Q: The target is a YwqK family antitoxin from Bacteroidota: MYRLKSAAGISVKNDVVFLGDQKYSGFLLELSPTQDTLSTEGFLNGLLSGVCKKWYPDKQLKEERWYVDGKKNGRQVAYWENGNKRFEFTAKNDACEGELKEWSVDSRLFHLANYVNGQEEGPQKMWYSNGKIRANYVIIKGKRYGLLGTKNCKNVSDSVFIVK

The starting design is an 87-residue minibinder: GEEEEEEERKREVFEELVRLLEQLPSLSRIDMEKEFEKILEFFVDLLSENTGYSREEIEEFVAQVVESPEEELDFWIDILEEMVMGR

Predicted structure:
């Protein structure tokens, strides 16, 4: 079932979507003045559920996000208007899980992060726009090892930070 | 002695604050609002417990960091160091 987000009877109370007095299950659409789809959002019992998509005015995909029970859960991906990826990661219950990547509009990776249950764990890397490394460290059981941005608390030799 | 231990403690606090602060612009860019709020609360608590800055002052600092270009993060980390390590 698809309905316009602006349709009569659709209301939002405390982040729950209603159709009249009933919690809404189905999809909500947003259309441009020229009748192009700008967004689709899935709901189950008034809460975001399944896939939600947004598009640029030129009909190119802008983002795709997955939800369960109103919380981000599953794939999260966004694109620049030229179609290049902007970011990609997995969410688990509104928290980052696994690898997070962010790219500039020209497809240069500028941030690589890793999470376990919303906490940094494993490799973390950042680059300046000129391609020079800004941060290159690993988190192991909450402890940071490696280059900590431009303000390293300890600048250690390469022998301490072994890159394989 | 005691001065070296206090300096080391402040360095450990500063390192944790940098780790938290670096996450906030990223979480904002990817629109992870709930996770952003959690990390912000940890940052505010830790900085306020180890300095004389109010919650409101710290939140305003973070807002400036998040609204700033990525290239300016180093500058804000310098300011954070001054806030923690002393004037």

How does it sit on the target?

A: All structures and binding effects described here are computed predictions, not experimental measurements. The binder's helix 1 makes largely polar contacts through R19, E22, S26 and R29. At its end, I30 rests against target F87, F89 and L100, and M32 in the following loop lies against target F89, A95 and C96. Helix 2 touches target D94 and G118, while acidic residues on helix 4 meet target Y128, R134 and K151.

Q: What does R29Q do in the binder's helix 1?

A: Predicted binding is greatly reduced. Arginine forms a salt bridge with target E102 and lies against target F110, whereas the shorter, neutral glutamine only grazes the surface. Target R134 also trades binder E70 for E22 and D74, so the cost may not be purely local. The starting design remains the running best.

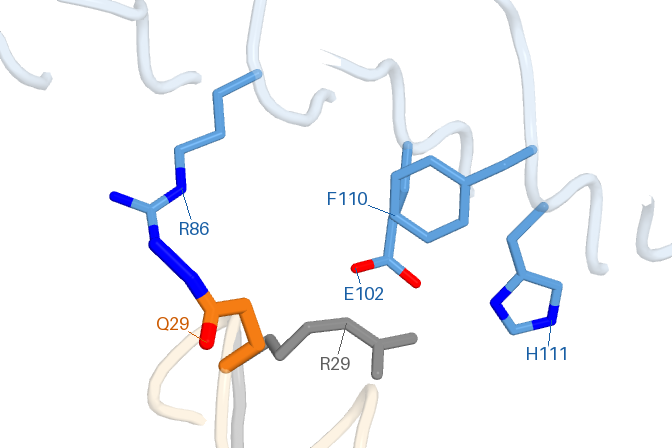
R29Q, with the old side chain gray, the new one orange, and target R86, E102, F110 and H111 blue. Each close-up shows one of several predicted models, with close polar atoms joined by dashes; the description keeps to bonds found in a majority of the models.

Q: What about E15Y+E22Q+L27F, all in helix 1?

A: This step is predicted to be very harmful. The variant has no reliable placement, so its contacts are unknown. Neutralizing binder E22 removes the charge that pairs with target R144, and aromatic rings replace two residues that only brush the target, but no single substitution can be blamed.

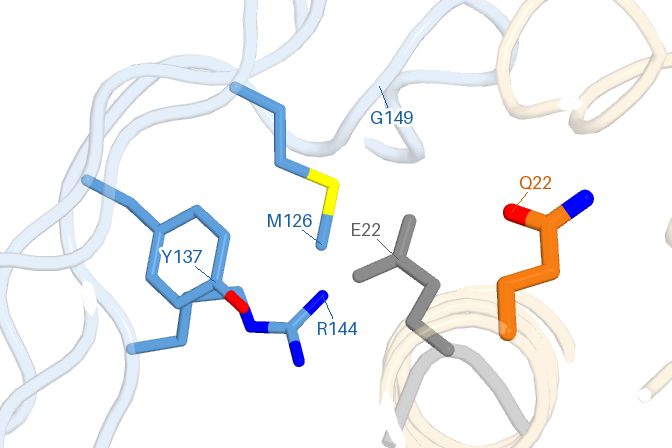
E22Q overlaid on the earlier pose, with target M126, Y137, R144 and G149.

Q: And E71M, in helix 4?

A: It is predicted to destabilize the complex severely. The glutamate hardly reaches the target and methionine makes no lasting contact, so local interactions do not explain the result. The binder shifts, losing the hydrogen bond from its E22 to target Y137 and the packing of its E70 against target F110.

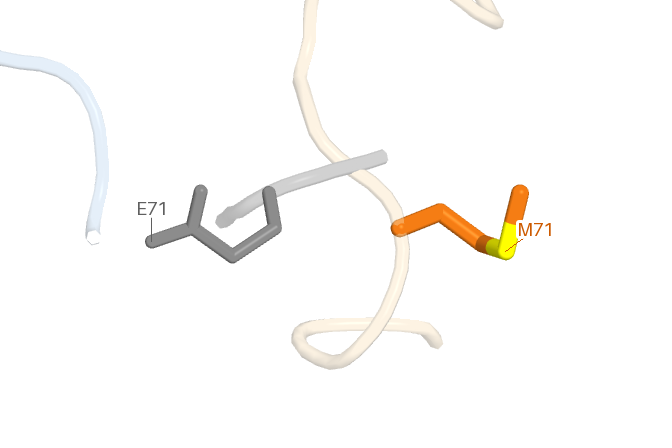
E71M with the old binder overlaid on the new pose and no target residue near enough to draw.

Q: How does F14L+Q23N fare in helix 1?

A: Predicted binding falls sharply. Binder Q23 lies against target E120, while the shorter asparagine hydrogen-bonds to target Y115 instead. Binder E70 also loses its salt bridge with target R134. Neither residue at position 14 makes a consistent target contact, though an effect on the binder's own fold is possible.

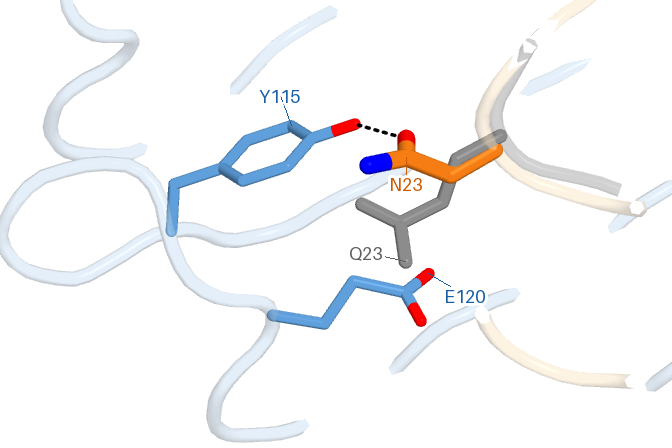
Q23N beside target Y115 and E120.

Q: What if D74K reverses a charge in helix 4?

A: Predicted binding is reduced. Aspartate accepts a hydrogen bond from target Y128; lysine gives that up and lies against target K151, and the binder shifts. A positive side chain probably suits this area poorly, with target K151 and R134 both nearby.

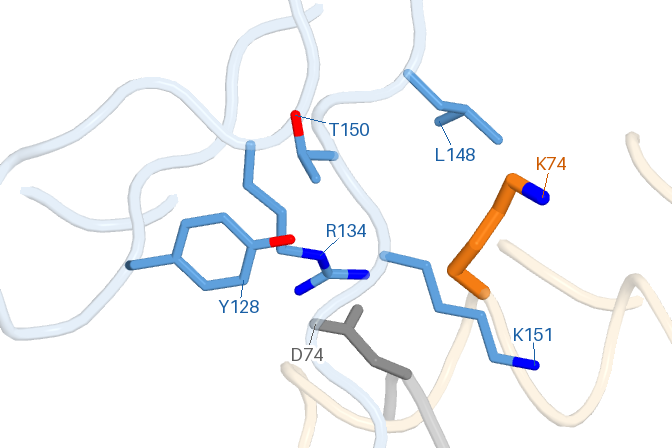
D74K among target Y128, R134, L148, T150 and K151.

Q: What comes of I30D+D31W, where helix 1 runs into the loop?

A: The pair is predicted to be strongly destabilizing, and no dependable pose emerges. Binder I30 nestles against target F87, F89 and L100, where burying a charged aspartate would probably be costly. Binder D31 bonds to target K72 through its backbone, but a bulky tryptophan could disturb that loop too.

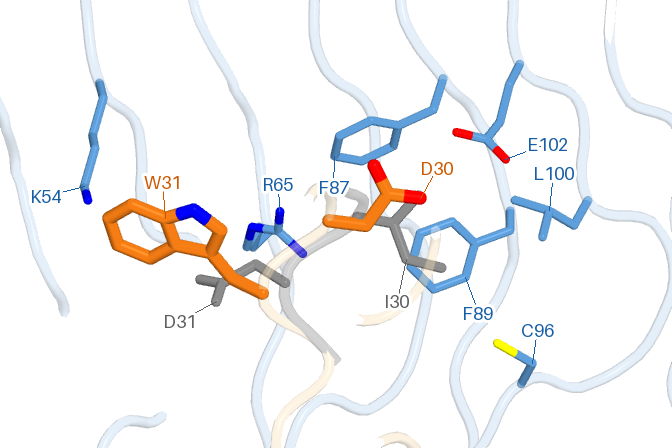
I30D+D31W overlaid on the earlier pose, with target residues including R65, F87, F89 and L100.

Q: What does E70V do in helix 4?

A: Predicted binding is improved, making this the running best. Valine gives up glutamate's bonds to target R134, stays against target F110 and adds target M126. R134 now forms salt bridges with binder E22 and D74. A small nonpolar side chain plausibly suits this hydrophobic patch, particularly when other acids can satisfy the arginine.

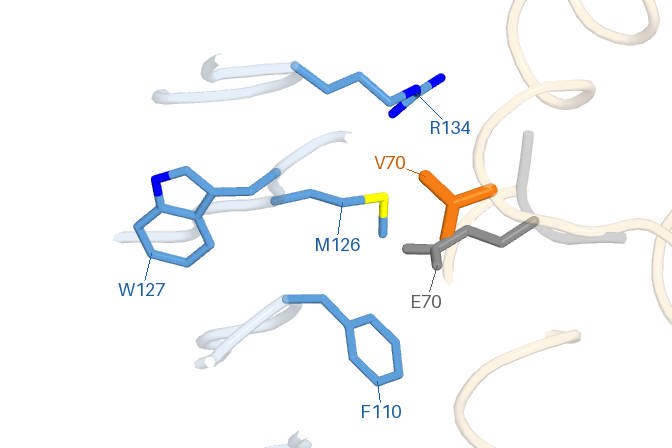
E70V with target F110, M126, W127 and R134.

Q: With V70 in place, what about E35Q+V44A in helix 2?

A: The step is predicted to be helpful, and both substitutions are carried forward. Binder E35 simply rests against target G118, whereas glutamine hydrogen-bonds to the backbone of target C96 and G118. Its amide can donate hydrogen bonds, which a charged glutamate cannot. That is a likely explanation, although V44A, with no persistent target contact, may contribute indirectly.

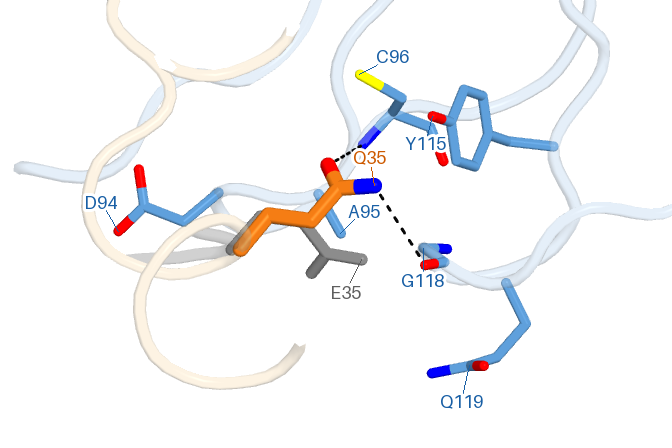
E35Q with target residues including C96, Y115 and G118.

Q: How does E16D+E22R+Q35E turn out, across helices 1 and 2?

A: It greatly reduces predicted binding and leaves the pose uncertain. Q35E takes away the amide that bonds to the target backbone, E22R removes a salt bridge partner of target R134, and E16D shortens a side chain with no stable contact. Their effects cannot be separated here.

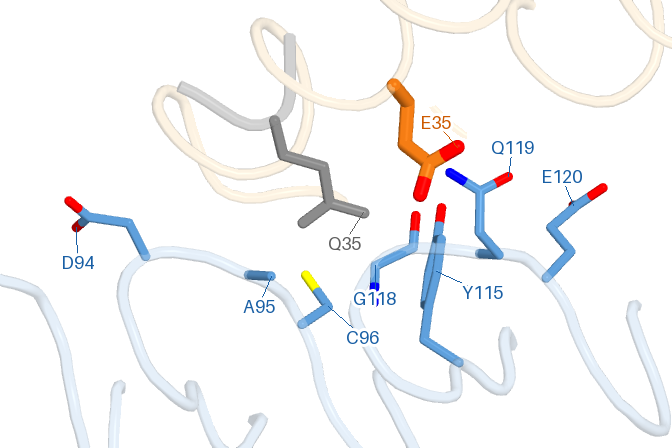
Q35E overlaid on the earlier pose, with target residues including D94, C96, G118 and E120.

Q: And E3S+E22R+D31G, in helix 1 and the following loop?

A: This combination is predicted to stabilize the complex and becomes the running best. Binder R22 loses glutamate's salt bridge and sits near the like charge of target R134, but it lies along target M126 and hydrogen-bonds to the backbone of target L148 and G149. Binder G31 keeps the backbone bond to target K72, and position 3 stays unengaged. The arginine's new contacts may outweigh the repulsion, though the credit belongs to the group. E22R also appears in the previous step, so its companions evidently matter.

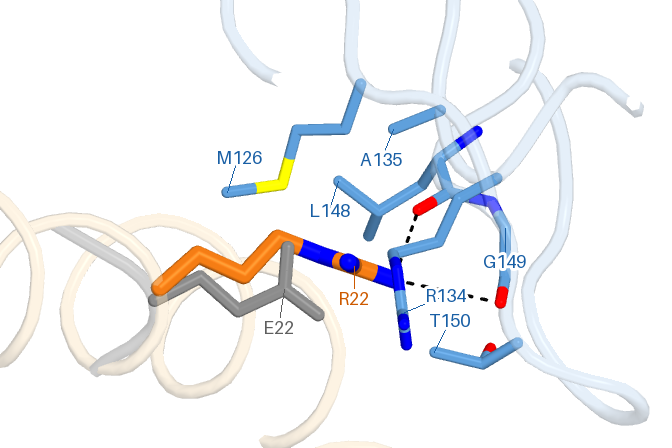
E22R with target M126, R134, A135, L148, G149 and T150.

Q: What does R11K+Q35L do in helices 1 and 2?

A: It is predicted to be very harmful, with no trustworthy pose. Binder R11 hydrogen-bonds to the backbone of target N152, which lysine may not reach. Leucine cannot reproduce the side-chain bonds from binder Q35 to target C96 and G118. This fits a role for the amide without isolating it.

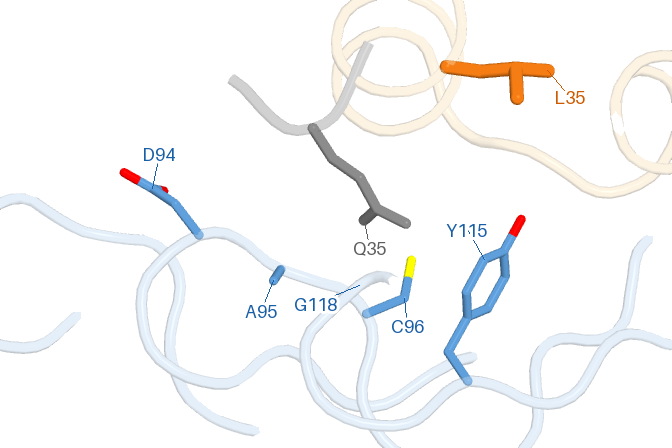
Q35L overlaid on the earlier pose, with target D94, A95, C96, Y115 and G118.

Q: What about the charge reversals E15K+K34E+E71K, in helices 1, 2 and 4?

A: Predicted binding is much reduced. Binder E15 has a salt bridge with target R144 and a bond to the backbone of target K154; lysine loses both and puts a positive charge beside R144. K34E likewise sets an acid against target D94, while binder position 71 stays peripheral. The two repulsions are the likely cause.

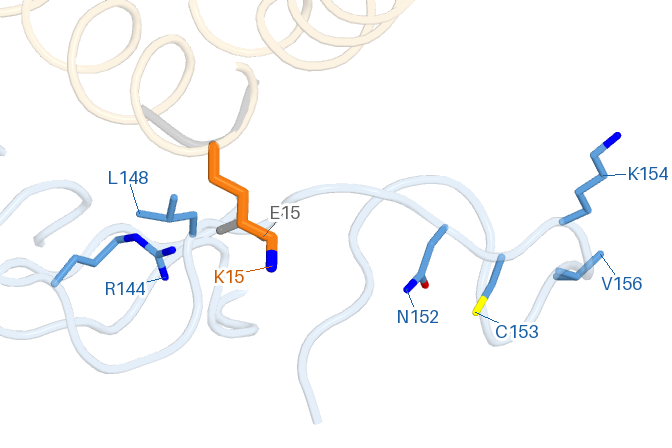
E15K with target residues including R144, L148, C153 and K154.

Q: How does E81M fare in helix 4?

A: Predicted binding is essentially unchanged, so the running best stays. Methionine loses glutamate's hydrogen bond to target N152 but still lies against it. That bond may be worth little, as is common where water competes for polar groups.

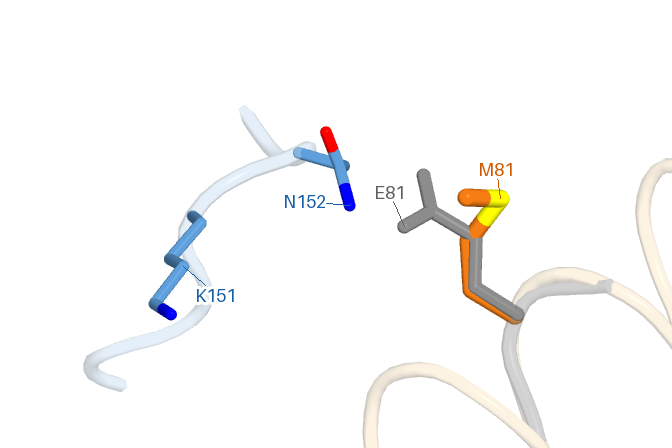
E81M beside target K151 and N152.

Q: And R29L, in helix 1?

A: It is predicted to be harmless, but brings no clear gain and is not kept. Leucine exchanges arginine's contacts with target E102 and F110 for packing against target F87. Hydrophobic contact may repay the lost salt bridge in a way glutamine does not, although R29Q belongs to a different background.

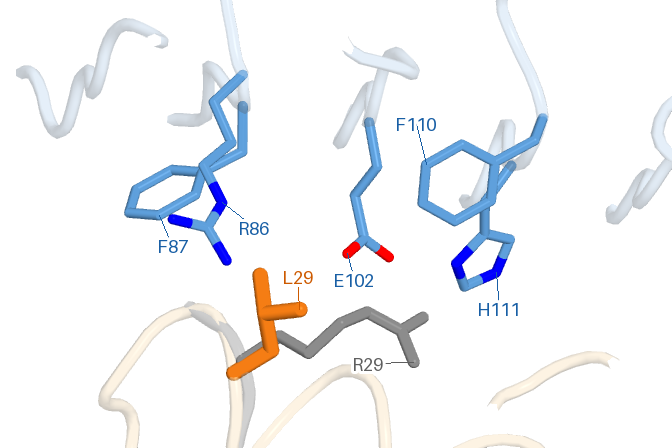
R29L with target R86, F87, E102, F110 and H111.

Q: What comes of R11K+E81R+R87Q, in helix 1, helix 4 and the tail?

A: Predicted binding stays about level, and the running best stands. Binder K11 loses arginine's bond to target N152, R81 bonds to the backbone of target K151 in place of glutamate's bond to N152, and position 87 remains unengaged. Since R11K is tolerated here, Q35L looks the likelier cause of the loss with R11K+Q35L.

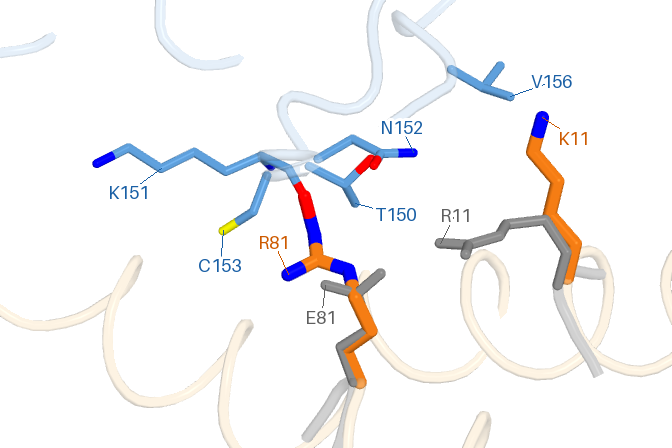
E81R and R11K with target T150, K151, N152, C153 and V156.

Q: What about Q23W+R29T+E71M, in helices 1 and 4?

A: The step is predicted to destabilize the complex. Tryptophan keeps glutamine's hydrogen bond to target Y115 and spreads onto target G118 and Q119. Threonine, however, gives up the salt bridge to target E102 with little in return, and methionine only skims target R134. R29T and E71M are plausible causes given the earlier steps, but tryptophan's own effect is unknown.

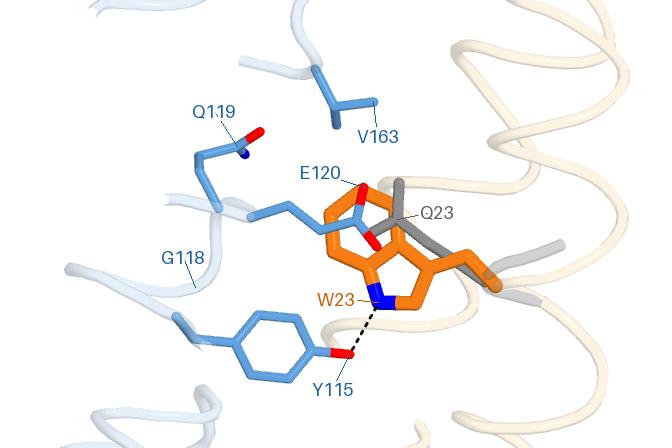
Q23W with target Y115, G118, Q119, E120 and V163.

Q: And R11E+V18I+F42I, in helices 1 and 2?

A: There is no appreciable change in predicted binding, and these are not kept. Binder I18 covers target L148 and T150 as valine does, E11 loses the bond to target N152, and position 42 remains marginal. Binder E16 gains a salt bridge with target R144, so small gains and losses may cancel.

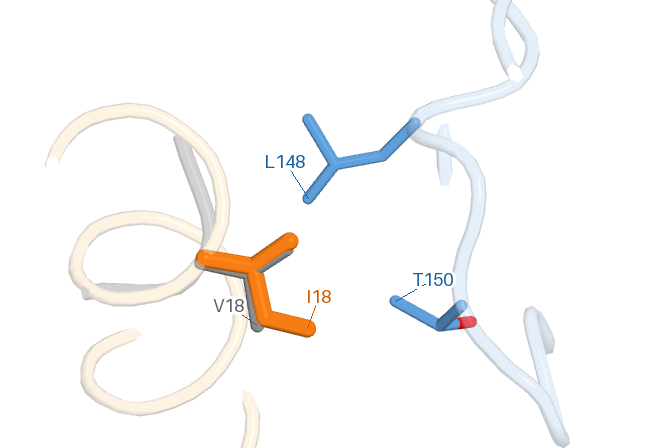
V18I against target L148 and T150.

Q: Which design is best overall?

A: It carries E3S+E22R+D31G+E35Q+V44A+E70V. Its predicted binding is greatly improved over the start, and its interface is modelled with confidence.

Its sequence is: GESEEEEERKREVFEELVRLLRQLPSLSRIGMEKQFEKILEFFADLLSENTGYSREEIEEFVAQVVESPVEELDFWIDILEEMVMGR

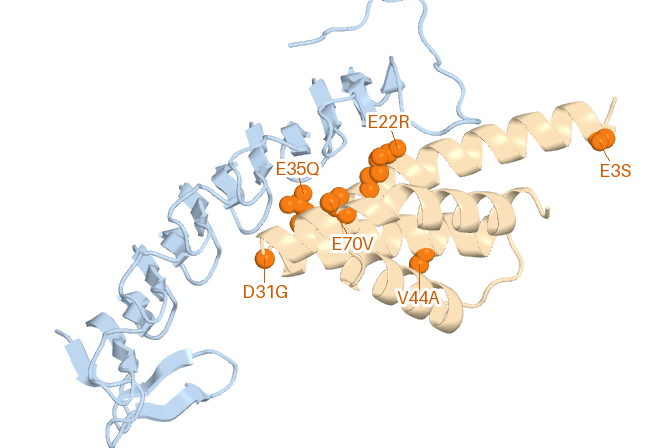
The final complex, with the target pale blue, the binder pale orange and side chains that differ from the start as orange spheres.

Q: What does this target want from a binder?

A: The predictions favor hydrophobic side chains on its nonpolar patches: binder I30 and M32 around target F89, valine at position 70 near target F110, and valine or isoleucine at position 18 against target L148. Of these, only V70 is supported by a single substitution. They also favor hydrogen-bond donors that reach the target's backbone, namely binder Q35 and R22, though each arrives alongside other changes.

Around these, the favored design pairs binder E15 with target R144, binder R19 with target E120, and binder D74 with target Y128 and R134. Binder position 29 accepts arginine or leucine, and positions 11 and 81 appear permissive.

The predictions disfavor lysine at binder position 74, glutamine at 29 and, for unclear reasons, methionine at 71. Combined substitutions also argue, less directly, against putting a charge at 30, removing the amide at 35, or reversing the charges at 15 and 34.